User: Which surface of the sporulation protein YabP does this antibody Fv cover?
Target: MEEKIKQRRSHRLNMEDRKRLEMTGISDVISFDLNKILLETDYGVITVKGDNLHVNRLSVEKGELDIDGSIQSLEYSEVSSFGKKGESFFSRLMR
Starting antibody: VH: QVQLQQPGAELVKPGASVKLSCKASGYTFTKDNMHWVKQRPGHGLEWIGEILPLIGQINYNEKIQKKATLTADKSSSTAFMQLSSLTSEDSAVYYCARQTSETPLGVWGAGTTVTVSS VL: DILLTQSPAILSVSPGERVSFSCRASQSVGNKLHWYQQRTNGSPRLLIKYATTLMSGIPSRFSGSGSGTDFTLSINSVESEDIANYYCQQSSSRLPTFGSGTKLEIK

Predicted structure:
Amino acid sequence: MEEKIKQRRSHRLNMEDRKRLEMTGISDVISFDLNKILLETDYGVITVKGDNLHVNRLSVEKGELDIDGSIQSLEYSEVSSFGKKGESFFSRLMR
Amino acid sequence: QVQLQQPGAELVKPGASVKLSCKASGYTFTKDNMHWVKQRPGHGLEWIGEILPLIGQINYNEKIQKKATLTADKSSSTAFMQLSSLTSEDSAVYYCARQTSETPLGVWGAGTTVTVSS
Amino acid sequence: DILLTQSPAILSVSPGERVSFSCRASQSVGNKLHWYQQRTNGSPRLLIKYATTLMSGIPSRFSGSGSGTDFTLSINSVESEDIANYYCQQSSSRLPTFGSGTKLEIK
């Protein structure tokens, strides 16, 4: 039996010169470091890989995230493939 | 209301270190950036660095000699800046200031005056 | 880094006059230019964000204009409480920078 799918948050990406990435529809930040960012969306997990990655702007309320650095790859995967059991960054913020 | 509380003054010896505090109230401390800005007497404003406690991101001014180490204590909603190997050039007022996703440095502390005396 | 040049260093005007502060960036900062007031012995106070947006609680005699590299802060009728230093600041790059400031004096 499938659960009812709630209305999904619109998810958009805009990338400039592989140096700046502006994102909407971010449900959570799973992990973040200088080389790798994992983000949850209603359409799967985004893995962003690169160098010297930095958050320019973060709106937890709006689910918006702007980053810069040297972006090498973007990859979507299903949430179940991550085996996540701990609390996410946004969950820790809300406590 | 949003407030950033800083101690008024610190007197330190050359070569020593000092740890400056900035206690935040009136907002969710971890989701917003805390910036540190230096102002020497008769001079303008110099950006030192920022910390985003939620994800542990820290960014320093790479164009100046590194003196500062930024940390944050989530449980006390307090940002810290440790200044090391102090010289007379480090005598200044040090401000903390809050940035949100909507607003640059919109709330400032009153500043801590650091005096390095030989 | 992005150099912000403020001119002149000192503006001296009579009460009630219009005054304008200039800030020029060494490269385009889009609209990511902000204006601060600092009175003697006070902390900086954000007046204008994103070139033109007046902060809540700032008198309507203050306004901002410009984009790219050339920016102006204006006071359309200077009052004695406006005596202060005024700084521009850019947030376009990962290294925020401030202008050197303009001191406003009343004759």

Model: It lies along the strand from His54 to Ser59 and reaches the flanking loops, nearby Phe32 and Asp68, and a helix bearing Phe89, Phe90 and Leu93. All structures here are computed, as is every verdict on binding; none is measured. Numbering is sequential along each chain. Antibody residues carry HC or LC for heavy or light chain, and the rest are the target's.

User: Which binds more strongly, the starting design or a variant with HC leucine 54 to valine?

Model: The starting design is predicted to, and remains the current lead. HC Leu54 rests against Phe90 and Leu93, while valine touches Phe89 and Leu93. Both are nonpolar, so the shorter side chain may simply fit this helix less well here.

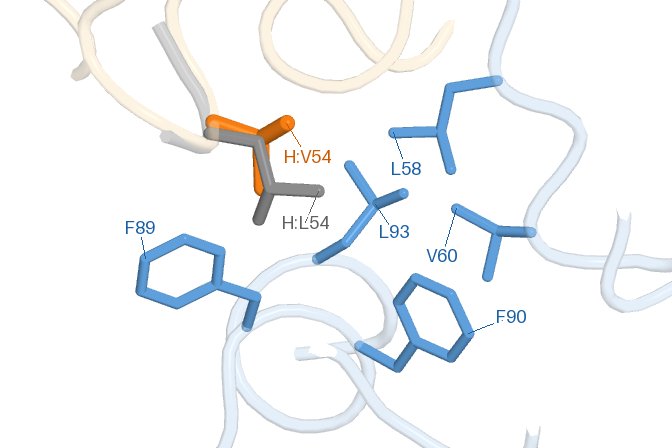
HC leucine 54 to valine near Phe89, Phe90 and Leu93, with the old side chain gray, the new one orange and target residues blue. Here and below, any dashes link polar atoms that lie close in one sampled model; only those that persist from model to model count as bonds in the text.

User: Should I expect HC asparagine 33 to phenylalanine to boost binding?

Model: Yes, a large boost is predicted, and this becomes the current lead. The asparagine has no stable contact, whereas the ring lies against Val55, Asn56 and Arg57. HC Leu52 also gains contact with Val55. The larger nonpolar side chain probably fills unused space over the strand.

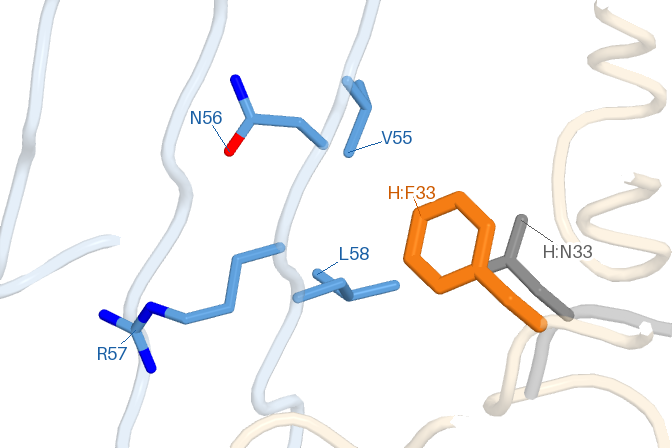
HC asparagine 33 to phenylalanine beside Val55, Asn56 and Arg57.

User: Will the target be bound less tightly after HC glutamate 102 to aspartate?

Model: No, about equally tightly in the model, so the lead stays. Aspartate, one carbon shorter, loses the salt bridge to Lys62, and HC Thr28 and HC Lys31 leave Leu93. It also escapes the like charge of Glu64, which may offset those losses.

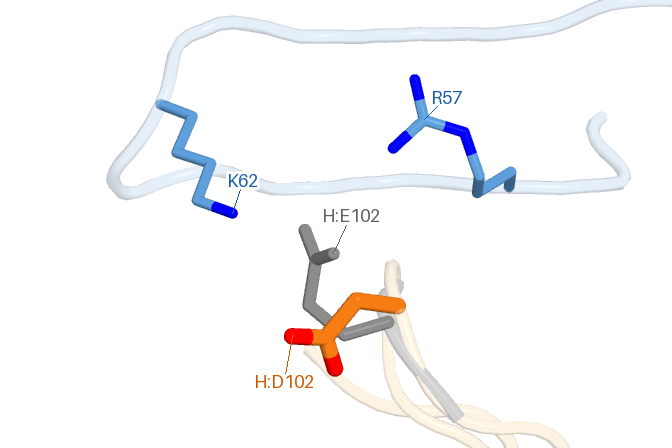
HC glutamate 102 to aspartate near Arg57 and Lys62.

User: Does HC glutamine 57 to threonine make the antibody less effective at binding?

Model: Yes, it is predicted to be less effective. Glutamine touches Phe32, His54 and Val55, hydrogen bonding to His54 and the Val55 backbone. Threonine keeps only Phe32, and HC Ile55 loses Val55 too. Threonine seems too short to reach the strand's polar groups.

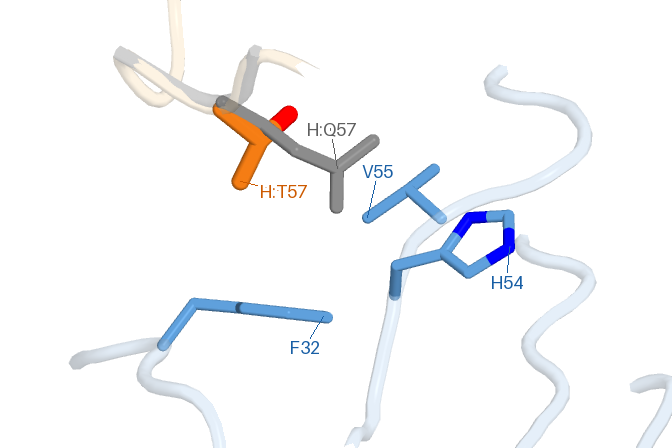
HC glutamine 57 to threonine with Phe32, His54 and Val55.

User: Is binding preserved with HC leucine 52 to glycine?

Model: No, predicted binding falls sharply. The leucine nestles against Val55 and Leu58, and the variant cannot be placed reliably on the target. Removing the side chain probably leaves a gap in the hydrophobic contact.

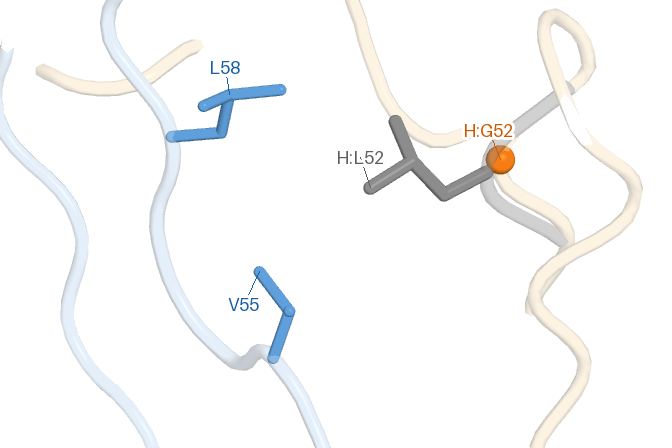
HC leucine 52 to glycine, overlaid on the lead's pose, by Val55 and Leu58.

User: How does the current lead rank against a variant with HC lysine 31 to phenylalanine, phenylalanine 33 to leucine, glutamate 50 to alanine and leucine 54 to arginine?

Model: The lead is predicted to bind far more strongly. HC Phe31 touches Val60 but gives up the Glu61 salt bridge, HC Leu33 only grazes Asn56, and HC Ala50 loses a hydrogen bond to His54. HC Arg54 leaves the helix to pair with Asp28. That new salt bridge apparently cannot repay the combined losses.

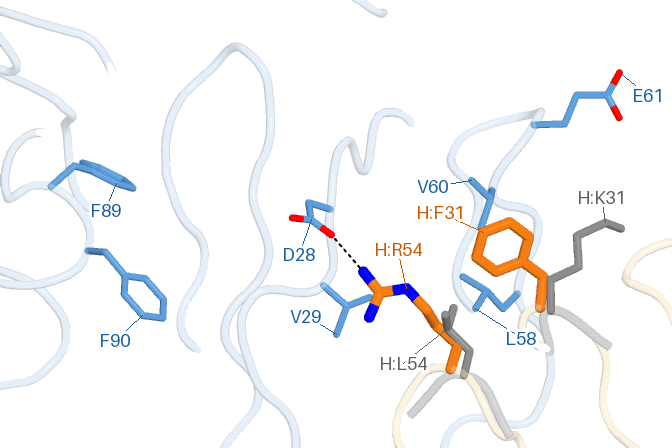
HC leucine 54 to arginine and lysine 31 to phenylalanine near Asp28, Val60, Glu61 and Phe90.

User: Should I expect a gain from HC isoleucine 55 to leucine, glutamine 57 to leucine, serine 101 to tyrosine and glutamate 102 to serine?

Model: No, expect a steep decline. In the lead, HC Ile55 touches Phe32, Val55 and Phe89, HC Ser101 meets Ser59, and HC Glu102 pairs with Lys62. Leucine cannot make the hydrogen bonds of HC Gln57, which may contribute, but the variant's placement is too uncertain to tell.

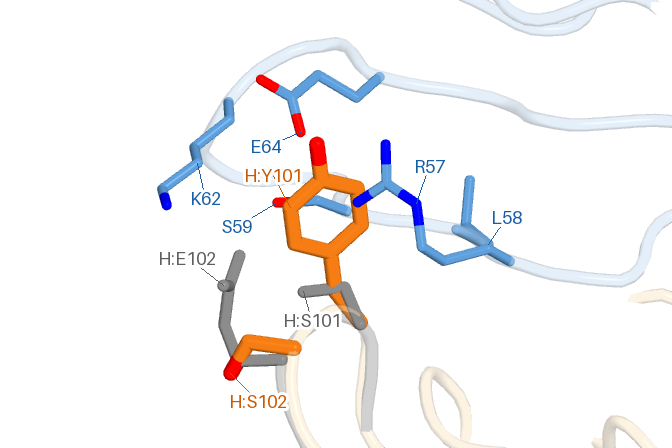
HC serine 101 to tyrosine and glutamate 102 to serine, overlaid on the lead's pose, near Ser59, Lys62 and Glu64.

User: Will the grip loosen after HC threonine 30 to isoleucine, phenylalanine 33 to tyrosine and glutamate 102 to serine, plus LC lysine 32 to tryptophan?

Model: Yes, greatly, by prediction, and no dependable binding position emerges. HC Thr30 only brushes Leu93 and LC Lys32 has no stable contact. Tyrosine adds a hydroxyl to the ring lying on the strand, and serine removes the charge facing Lys62, but neither can be singled out.

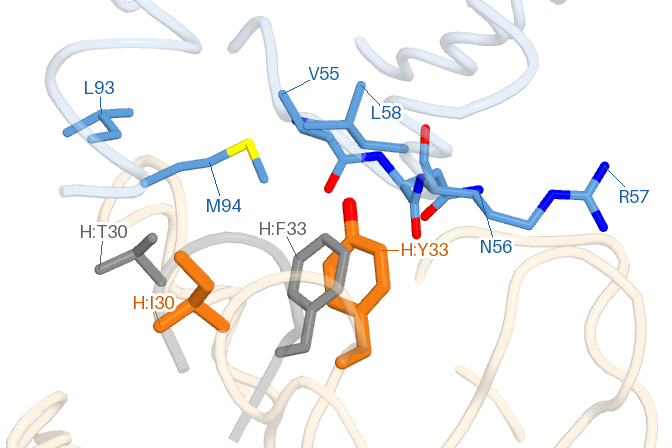
HC phenylalanine 33 to tyrosine and threonine 30 to isoleucine near Val55, Asn56, Arg57 and Leu93.

User: Does HC leucine 54 to aspartate make it a less effective binder?

Model: Yes, far less effective in the model. In the current lead the leucine touches Phe89, Phe90 and Leu93, and aspartate retains only Leu93. A carboxylate is costly to take out of water, and this oily patch probably offers nothing in return.

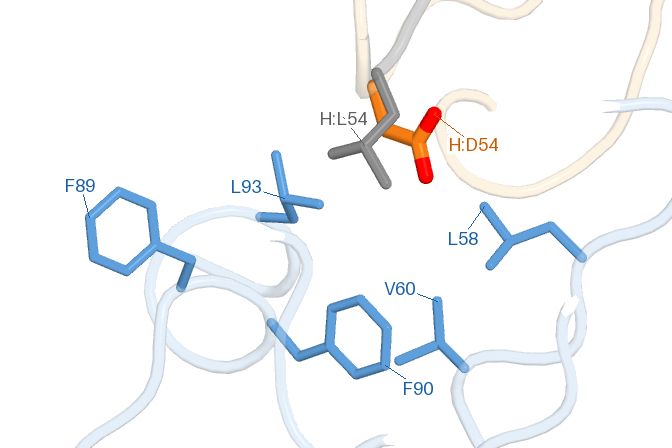
HC leucine 54 to aspartate facing Phe89, Phe90 and Leu93.

User: Does binding survive HC phenylalanine 33 to isoleucine, leucine 54 to histidine and isoleucine 55 to glycine, with LC arginine 94 to tyrosine?

Model: It is predicted to be greatly reduced, with no trustworthy pose. The three HC mutations alter nonpolar contacts with the strand and helix. LC Arg94 hydrogen bonds to Asn52, leans on His54 and forms a salt bridge with Asp68, which tyrosine cannot do. Any of these could contribute.

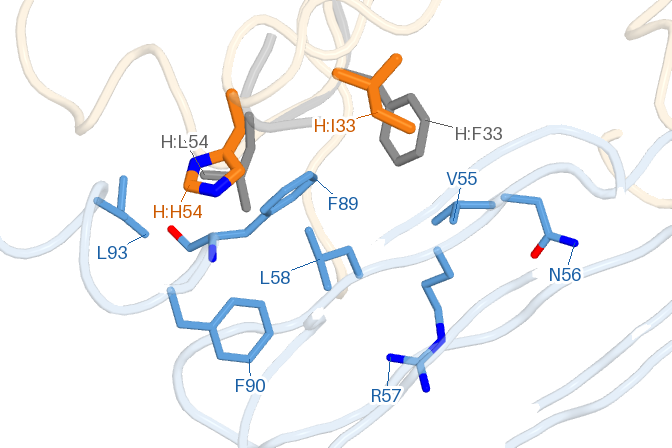
HC leucine 54 to histidine and phenylalanine 33 to isoleucine, overlaid on the lead's pose, near Val55, Asn56, Phe90 and Leu93.

User: Which is stronger, the current lead or a variant with HC threonine 30 to tyrosine, lysine 31 to methionine and asparagine 59 to serine, plus LC arginine 94 to isoleucine?

Model: The lead, by a wide predicted margin. The variant removes the charges that pair with Glu61 and Asp68 and shortens HC Asn59, which touches His54. Its position on the target is unresolved, so contacts cannot explain the drop.

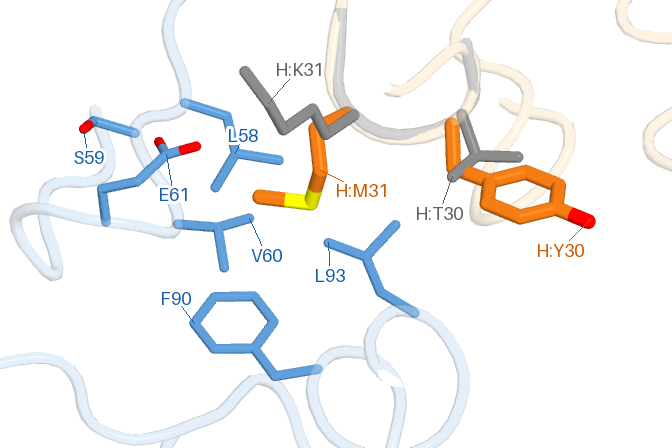
HC lysine 31 to methionine and threonine 30 to tyrosine, overlaid on the lead's pose, near Glu61 and Leu93.

User: Is a boost likely from HC threonine 30 to leucine, lysine 31 to arginine, leucine 54 to serine and serine 101 to threonine?

Model: No, a large decline is expected. None of the new residues holds a stable contact, where the old ones reach Glu61, Ser59 and the helix. Small, polar HC Ser54 is a plausible cause, given the aspartate result, though it is not isolated.

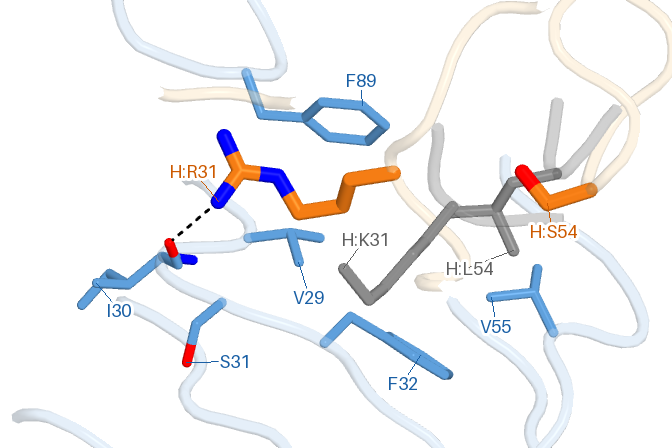
HC lysine 31 to arginine and leucine 54 to serine, with the lead overlaid on the variant's pose, near Phe32, Val55 and Phe89.

User: Will the target be held less tightly after HC isoleucine 55 to threonine, glutamine 99 to arginine and serine 101 to glutamate, with LC arginine 94 to phenylalanine?

Model: Yes, much less tightly, the model suggests, and it gives no reliable pose. Threonine brings a hydroxyl to the nonpolar site of HC Ile55, HC Gln99 no longer offers its amide to the Asn56 backbone, and phenylalanine cannot bond with Asp68. Their separate costs are unknown.

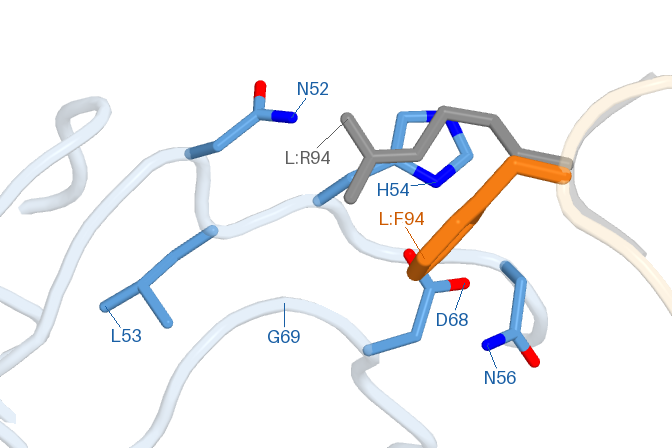
LC arginine 94 to phenylalanine, overlaid on the lead's pose, by Asn52, His54 and Asp68.

User: Is the antibody less effective with HC lysine 31 to asparagine, phenylalanine 33 to methionine, isoleucine 55 to tyrosine and glutamate 102 to alanine?

Model: Yes, predicted binding is far weaker. The charges facing Glu61 and Lys62 go, as does the ring on the strand, and tyrosine may crowd the space among Phe32, Val55 and Phe89. With the pose uncertain, that is conjecture.

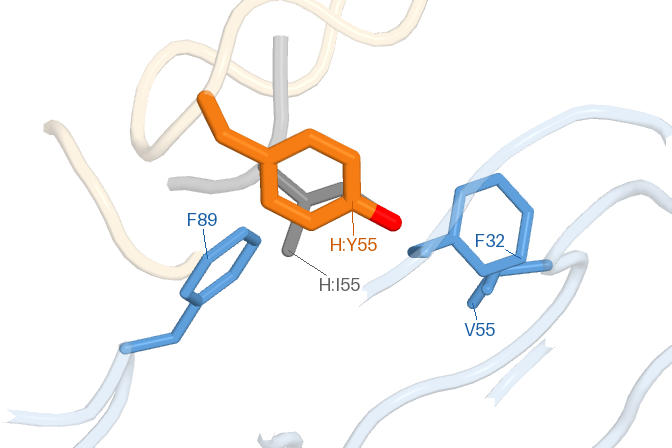
HC isoleucine 55 to tyrosine, overlaid on the lead's pose, among Phe32, Val55 and Phe89.

User: Is binding preserved with HC threonine 30 to glutamate, lysine 31 to glutamate and leucine 54 to valine, plus LC serine 91 to lysine?

Model: Preserved and improved, by prediction, so all four pass into the current lead. HC Glu30 sits against Leu93, which threonine only brushes. HC Glu31 trades Leu93 and the Glu61 salt bridge for Val60. HC Val54 keeps Phe90 and Leu93 but not Phe89, and LC Lys91 grazes Asn56. These contacts don't clearly explain the gain. Valine alone scores worse in the starting design, so its effect may depend on its neighbors, or the other mutations may outweigh it.

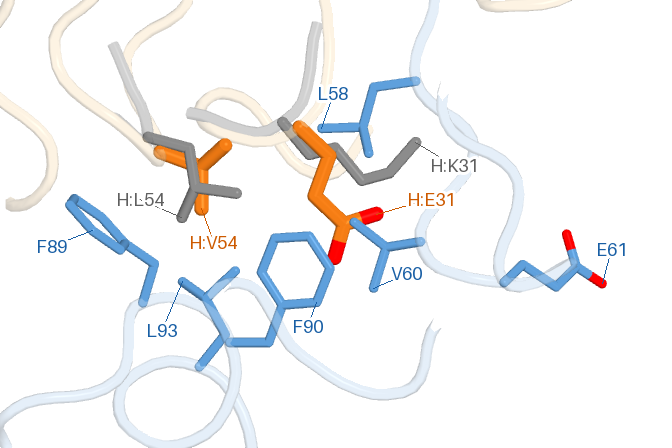
HC leucine 54 to valine and lysine 31 to glutamate near Val60, Glu61, Phe90 and Leu93.

User: How does HC leucine 52 to serine rank against this lead?

Model: The lead is predicted to bind far more strongly. Serine loses Val55 and Leu58, and HC Ile55 comes off Phe32. Together with glycine, this suggests the position needs nonpolar bulk.

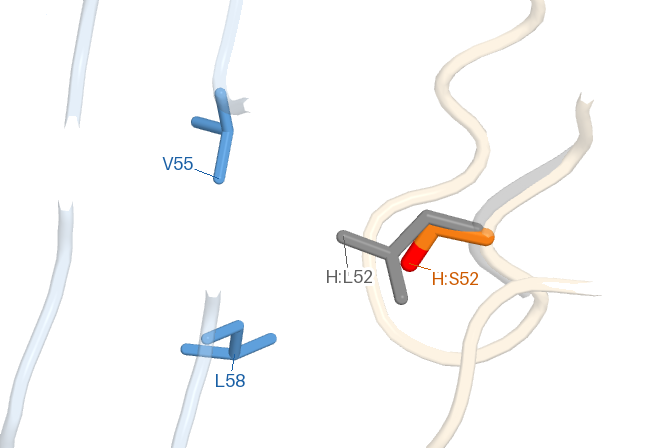
HC leucine 52 to serine beside Val55 and Leu58.

User: Should I expect a boost from HC valine 54 to asparagine, isoleucine 55 to tryptophan and glutamate 102 to aspartate, with LC arginine 94 to histidine?

Model: No, expect a large decline. The modelled antibody shifts. HC Asn54 barely reaches Leu93, and HC Trp55 swaps Phe32 and Val55 for Leu58 and Leu93. HC Asp102 keeps Lys62 but loses this lead's salt bridge to Arg57, while LC His94 bonds to His54 and Asp68. HC Leu52 also leaves Val55, so disturbed hydrophobic packing is a likely cause.

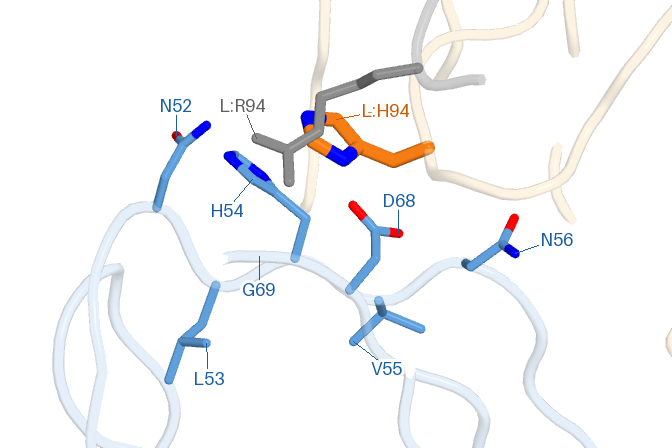
LC arginine 94 to histidine, as part of this variant, with Asn52, His54 and Asp68.

User: Will the target be bound less tightly after LC arginine 94 to histidine alone?

Model: No, predicted binding is about equal, and the lead stays. Histidine gives up the Asn52 hydrogen bonds and Asp68 salt bridge but hydrogen bonds to His54 and Asp68. LC Lys32 gains a salt bridge with Glu22 and LC Lys91 bonds to the Asn56 backbone, while HC Gln57 loses its bond to His54. The exchanges seem to balance, pointing to the HC mutations for the previous decline.

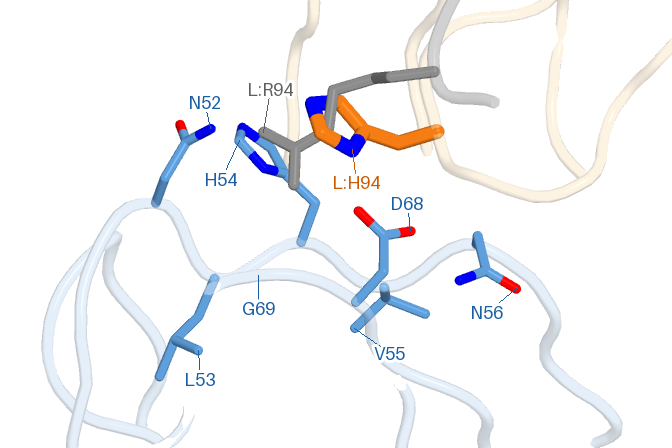
LC arginine 94 to histidine alone, with Asn52, His54 and Asp68.

User: Which design is best overall?

Model: The one combining HC Glu30, HC Glu31, HC Phe33, HC Val54 and LC Lys91. It is predicted to bind far better than the start, with a confidently modelled interface.
Final antibody: VH: QVQLQQPGAELVKPGASVKLSCKASGYTFEEDFMHWVKQRPGHGLEWIGEILPVIGQINYNEKIQKKATLTADKSSSTAFMQLSSLTSEDSAVYYCARQTSETPLGVWGAGTTVTVSS VL: DILLTQSPAILSVSPGERVSFSCRASQSVGNKLHWYQQRTNGSPRLLIKYATTLMSGIPSRFSGSGSGTDFTLSINSVESEDIANYYCQQKSSRLPTFGSGTKLEIK

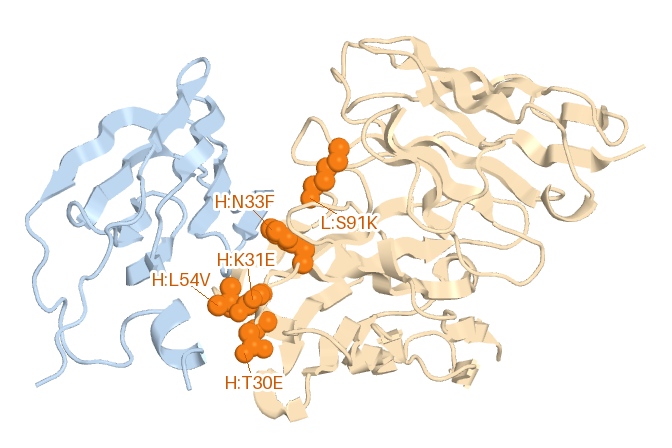
The final complex, with the target pale blue, the antibody pale orange and side chains that differ from the start as orange spheres.

User: What does this target want from a binder?

Model: The predictions favor nonpolar cover for its strand and helix: phenylalanine at HC 33 over Val55 and Asn56, leucine at HC 52 against Val55 and Leu58, and leucine or, in the final setting, valine at HC 54 against Phe90 and Leu93. Isoleucine at HC 55 sits among Phe32, Val55 and Phe89, though it is never changed alone.

Around that core, they favor glutamine at HC 57, long enough to bond to the Val55 backbone, and a hydrogen bonding partner for Asp68 at LC 94, either arginine or histidine. The salt bridges from HC 31 and HC 102 appear dispensable. They argue against small or polar residues at HC 52, charged or polar ones at HC 54, and replacing several core contacts at once.